# Side-chain swaps in a minibinder against a Nudix hydrolase

The target was a Nudix hydrolase domain-containing protein from Micrococcaceae.

Target sequence: MNNRNALTPVSYVVIRDRHRVLLQRRQGSGYLDNYWSNAAAGHVEAGESAIQAAVREAKEELGIELDAMQLKPLTTIHRPQCGNETSGGRIDFFFECTAWTGAPQIMEPHKASALTWFDLGQLPGKVVPHERYILERLGNGLPAIIAANSLMAQ

Starting binder: DARVLRFSSEYSERLATIAAAVFLKGWEGARKAILELFTEEEREEAERAAREFYRLFFGKDPDDDQ

Structure prediction before any mutation:
Amino acid sequence: MNNRNALTPVSYVVIRDRHRVLLQRRQGSGYLDNYWSNAAAGHVEAGESAIQAAVREAKEELGIELDAMQLKPLTTIHRPQCGNETSGGRIDFFFECTAWTGAPQIMEPHKASALTWFDLGQLPGKVVPHERYILERLGNGLPAIIAANSLMAQ
Amino acid sequence: DARVLRFSSEYSERLATIAAAVFLKGWEGARKAILELFTEEEREEAERAAREFYRLFFGKDPDDDQ
């Protein structure tokens, strides 16, 4: 099968309360463990929309119910197929959400070691790099699409 | 079971631009981007891709707003 024509969609949610964002510290993944990342993210599954995936992931990972009508599209990141021509690329859809019910908590402790609100002006040192790029620019008019290679020019 | 979007051609950067246009600007943005980025011969396939992206984000066909 030719995977050059395949894109795997991933939903990310920036969970925000005024000047703060909710981040989780990664563990158990084998990649960028101990880095902070947005607390709700995951692949869009068969039969669901990217909005539905965002809501599902927040419930599964944090135990909260996001208001789907309040999911604001922020930007996209295109991660093209790399190295192995049999694997497809990814397209990451970043939403911002400022409304939910419930109190966020770690629902999957094998995947996250901490869950913490950080001021956007005082992010921790170890944030997943492409997520940090977006978090630093929430108020600055993010481009519609970010190519993964362009992040290295900074 | 992850959802995978498949296309008949290797236009990945241009298709990603269409996805971003749908995501941020809806169907009108997608239509505009298709006209700017694809030749007349490519537009039918590009429109099919844009409809797949639209269904991905909104769960419905753009024509359902008629």

All structures and outcomes here were computed, and none was measured in an assay.

1. L5Y/A16H/T17I was a predicted loss for binding against the starting binder, which remained the parent sequence. Binder L5 had paired its backbone with target L7, A16 had rested against target H78, and T17 had grazed target I145. The candidate could not be placed reliably. Histidine may have crowded the space alanine occupied, but the swaps were not tested separately.

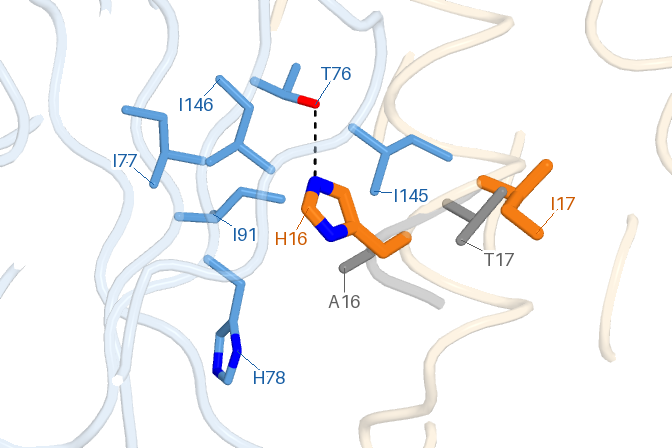
A16H and T17I near target H78 and I145, with old side chains in gray, new ones in orange and target residues in blue. In every panel, a dashed line is a polar contact in that particular model; only those that persist from model to model count as bonds in the text.

2. In the R3N/R6K/F7H candidate, predicted recognition of the target was poorer than in the parent sequence. Binder R3 had lain against target V44 and E45 and hydrogen-bonded to the E48 backbone, R6 had bonded to target N3, and F7 had covered target L7. No dependable binding position emerged. Shortening R3 and making position 7 polar could each have weakened this stretch.

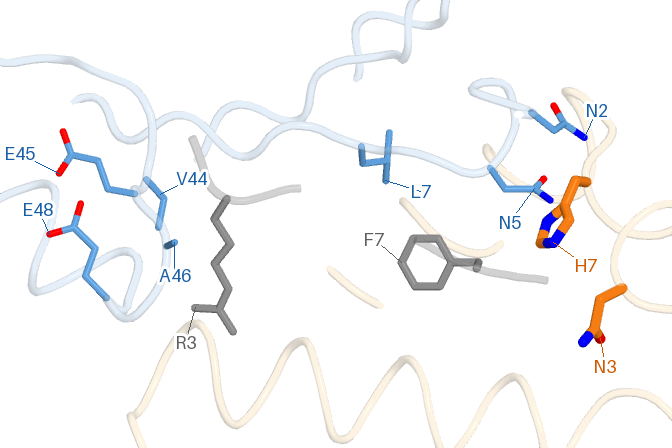
R3N and F7H, laid onto the earlier pose, near target L7, V44, E45 and E48.

3. R3E/L5V/L15I was predicted to leave the binder less able to bind the target. Binder L15 had no lasting contact, and L5 bonded through its backbone, which valine can also do. Glutamate in place of R3 would have faced the acidic target residues E45 and E48, so repulsion was plausible, although the placement was too uncertain to tell.

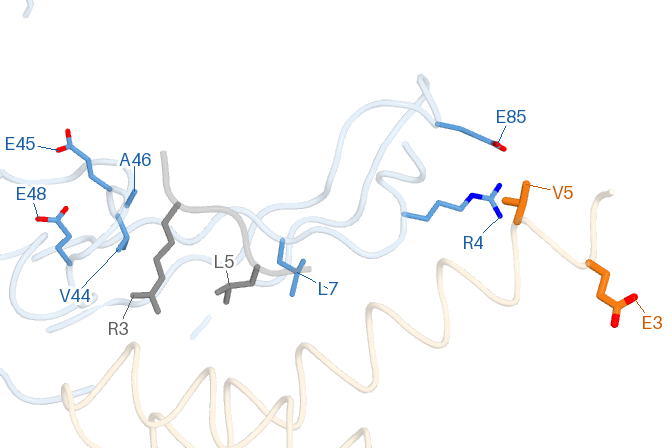
R3E and L5V, laid onto the earlier pose, near target L7, E45 and E48.

4. The L5Y/S9H/F23T candidate showed reduced binding in the prediction and had no trustworthy placement. Binder S9 had only brushed target N5, whereas F23 had nestled among target P73, T75, T76, F93, F94 and F95. Small, polar threonine would fill that largely hydrophobic site poorly, making it a likelier culprit than the accompanying swaps.

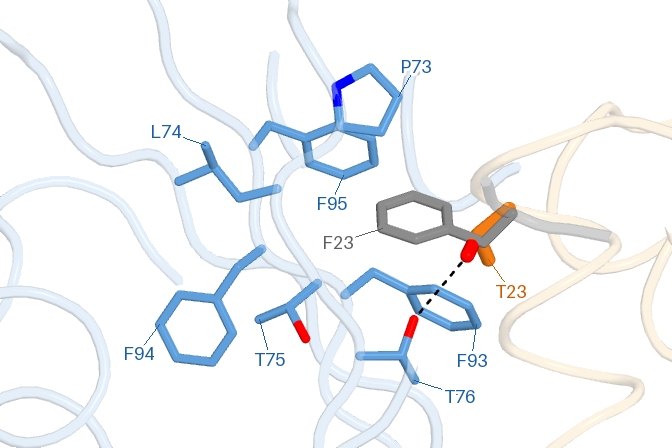
F23T beside target P73, T75, F93 and F95.

5. F7V/L56I/F57I was a large predicted gain for binding and became the parent sequence. Binder V7 kept its backbone pairing with target N5 and its packing against target L7. Binder I56 held on to target P9 and A50 but left F93, which binder A19 now touched. Binder I57 retained the F93 contact and added a backbone hydrogen bond with target I51. These compact, branched side chains may have let the backbone settle better, though no single swap could be credited.

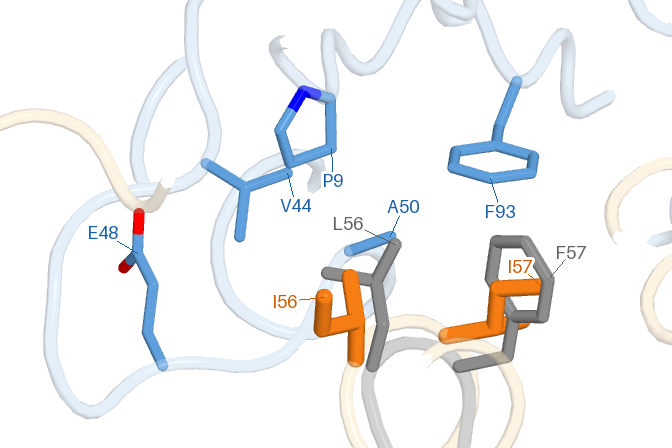
L56I and F57I near target P9, A50 and F93.

6. In the A16G/F23A candidate, modelled recognition was far poorer than in the parent sequence, and no reliable complex formed. Glycine removed the binder methyl group that met target H78, and it also tends to destabilize helices. Alanine removed the ring that reached target F93 and F95. Both probably deprived the binder's first helix of packing.

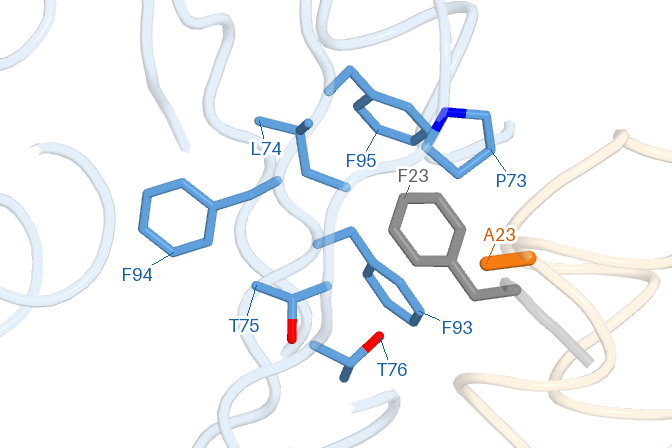
F23A beside target P73, F93 and F95.

7. V4A/F23V/G59Q was expected to leave the binder far less able to bind. Binder V4 had leaned on target A6, and G59 had skimmed target S49. The candidate's position was unresolved, but its swap at F23 suggested that hydrophobicity alone was insufficient there, since valine lacks a ring's reach and flat face.

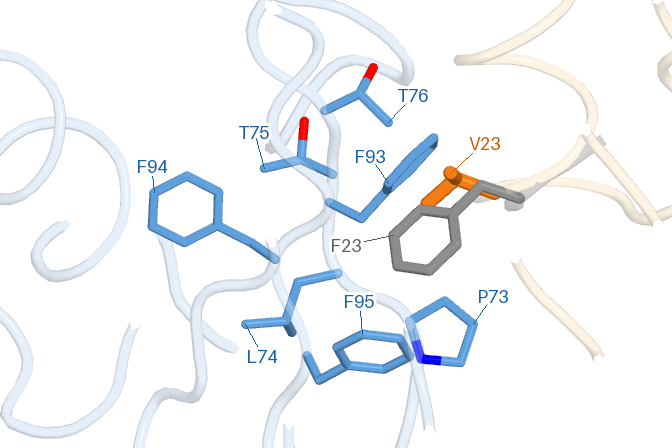
F23V, laid onto the earlier pose, beside target P73, F93 and F95.

8. The A2P/S12E candidate showed improved predicted binding and became the parent sequence. Binder S12 had scarcely reached target L7 and H78. The longer E12 packed against both and hydrogen-bonded to H78 and to the backbone of target Q81 and G89. Meanwhile the binder shifted, and P2 lacked the contact A2 had made with target H43. Glutamate's reach was the likelier source of the gain, though it was not isolated.

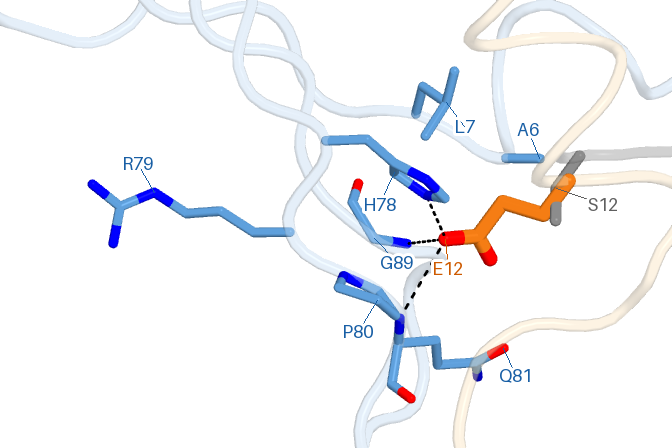
S12E among target L7, H78, Q81 and G89.

9. D1S/L15I was predicted to be about binding-neutral and was not kept. Binder D1 had no persistent contact in the parent sequence, while S1 formed backbone hydrogen bonds with target E45 and A46. As the binder shifted, P2 met target H43 and R3 met target V44. Binder position 15 remained at the fringe of target L7. The extra contacts brought no clear benefit.

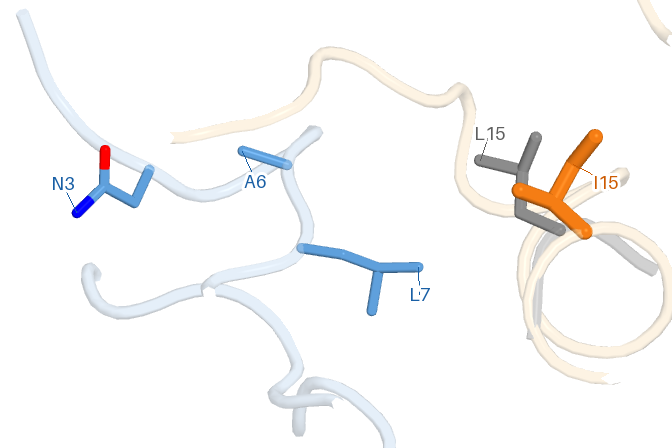
L15I near target A6 and L7.

10. In the R3E/L5V candidate, computed recognition was about equal to that of the parent sequence, which stayed in place. Neither binder position engaged the target consistently, before or after. These swaps had been part of the loss in candidate 3, when both positions made contacts, so their effect may depend on how the binder sits.

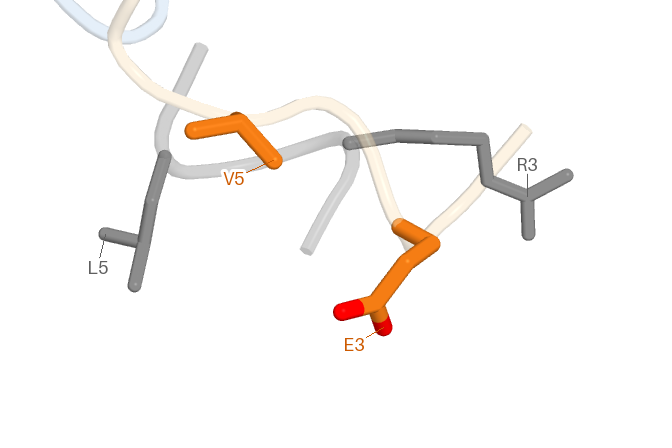
L5V and R3E, with no target residue close enough to draw.

11. V4T/R6E was predicted to leave the binder about as able to bind, and was dropped. Binder position 4 stayed clear of the target, and E6 gave up the glancing contact R6 had with target Q81, C82 and G83. Even a charge reversal was tolerated, presumably because so little rested on it.

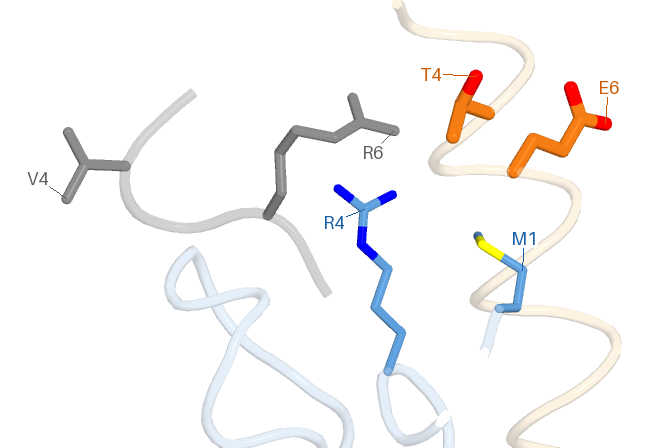
R6E and V4T near target M1 and R4, with the old binder laid onto the new pose.

12. The R6N/A19E/F23M candidate showed sharply reduced binding in the model, with no credible placement. Binder R6 had been peripheral, but A19 and F23 had both packed against target F93. Glutamate would bring a charge to that nonpolar surface, and flexible methionine may substitute poorly for a rigid ring. Either could explain the loss.

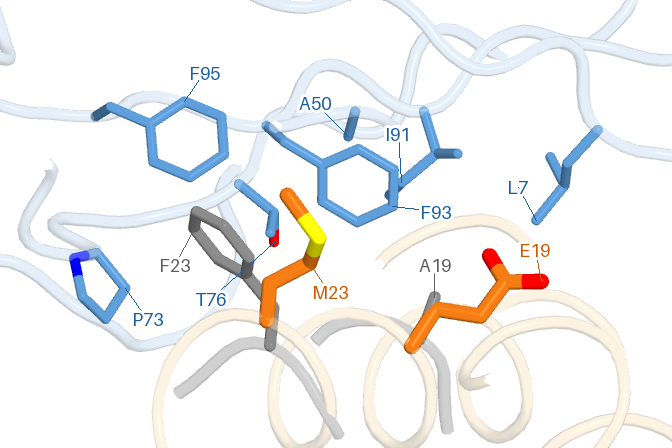
F23M and A19E, laid onto the earlier pose, near target P73, F93 and F95.

13. L5V/S8P/S9A was a predicted gain for binding and became the parent sequence. The binder shifted, and its V5 paired backbones with target L7. Binder position 8 moved from target P80 to target R4, while the previously unengaged position 9 packed against target N3 and bonded to its backbone. Binder residues 1 to 3 also engaged target H43, V44 and A46, although E12 lost target Q81 and F23 lost target T76. Proline's rigidity and alanine's helix preference may together have organized the junction between strand and helix.

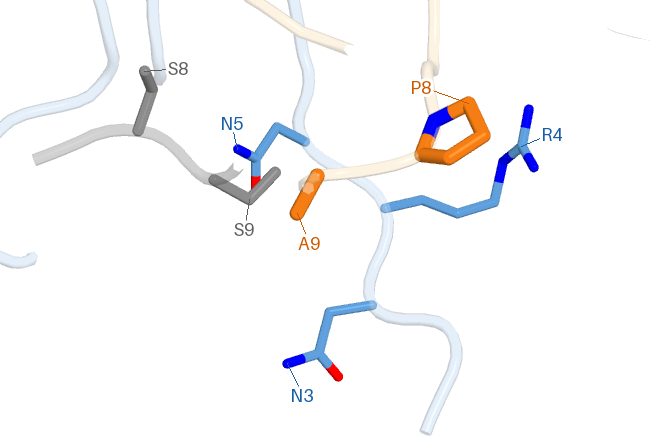
S8P and S9A beside target N3, R4 and N5, with the old binder laid onto the new pose.

14. In the A9M/E45Q candidate, predicted recognition was poorer than in the parent sequence. Binder M9 lost alanine's hold on target N3, and neutral Q45 lost the salt bridge from binder E45 to target R4. The binder shifted and its first residues came away, despite added packing against target L7, T75 and T76. Extra bulk, lost charge or both may have been responsible.

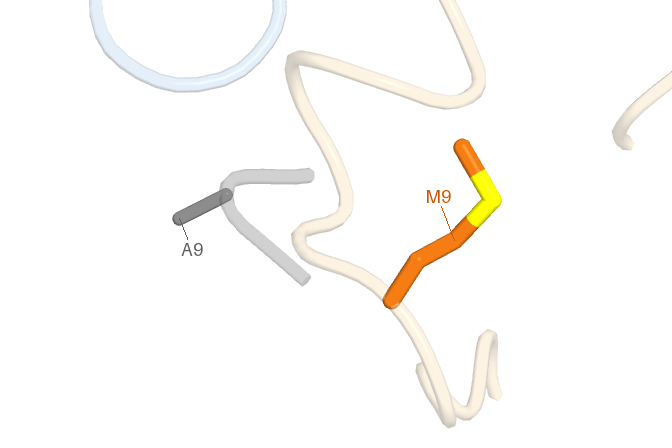
A9M, with the old binder laid onto the new pose and no target residue close enough to draw.

15. D1S/V4T/I18V was expected to leave binding about where it was, and was not retained. Binder S1 preserved the backbone bonds to target E45 and A46, T4 sat against target A6 much as the similarly shaped valine had, and position 18 remained uninvolved. Elsewhere, binder R48 approached the like-charged target R4 and L24 left target L74, with no clear net cost.

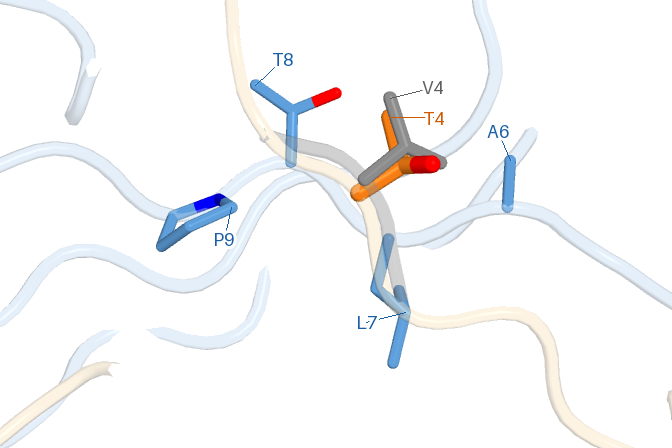
V4T near target A6 and L7.

16. The F23Y/F58R candidate showed greatly reduced predicted binding. Binder Y23 stayed in phenylalanine's site and hydrogen-bonded to the target F94 backbone, but R58 abandoned the packing of F58 against target I51. Binder L24 lost target L74, while F53 gained target L7 and I91. Losing the hydrophobic partner of I51 may have hurt, as may burying a hydroxyl at position 23; the contacts could not separate these explanations.

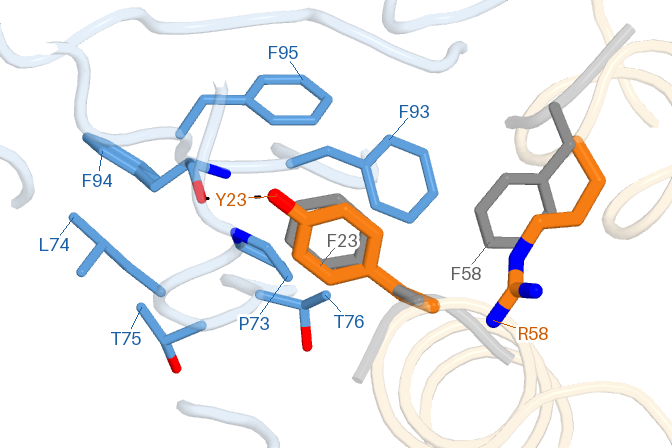
F23Y beside target P73, F93, F94 and F95.

The best design was candidate 13, predicted to bind far better than the starting binder. It carried A2P/L5V/F7V/S8P/S9A/S12E/L56I/F57I.

Final binder: DPRVVRVPAEYEERLATIAAAVFLKGWEGARKAILELFTEEEREEAERAAREFYRIIFGKDPDDDQ

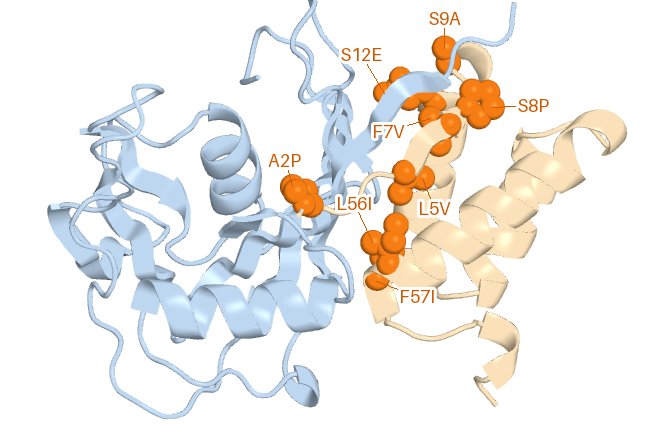
The final complex, with the target pale blue, the binder pale orange and side chains that differ from the start as orange spheres.

The predictions favored a binder that covered the target's hydrophobic surface around P73, F93 and F95. Phenylalanine at binder position 23 appeared central: every candidate replacing it fared worse, though always alongside other swaps. Alanines at binder positions 16, 19 and 20 fitted closely against the target, with L24 adding nonpolar packing. Binder I56, I57 and F58 supplied hydrophobic side chains for target P9, F93 and I51.

Along the target's N-terminal stretch, the predictions favored backbone pairing through binder V5 and V7, followed by proline at 8 and a small residue at 9. They also favored glutamate at binder position 12, reaching target H78, and at 45, opposite target R4. Binder positions 1, 4, 15 and 18 tolerated modest swaps. The changes to avoid, inferred from combined swaps, were replacing F23, adding bulk at 9 or 16, putting charge at 19 or 58, and removing the charge at 45.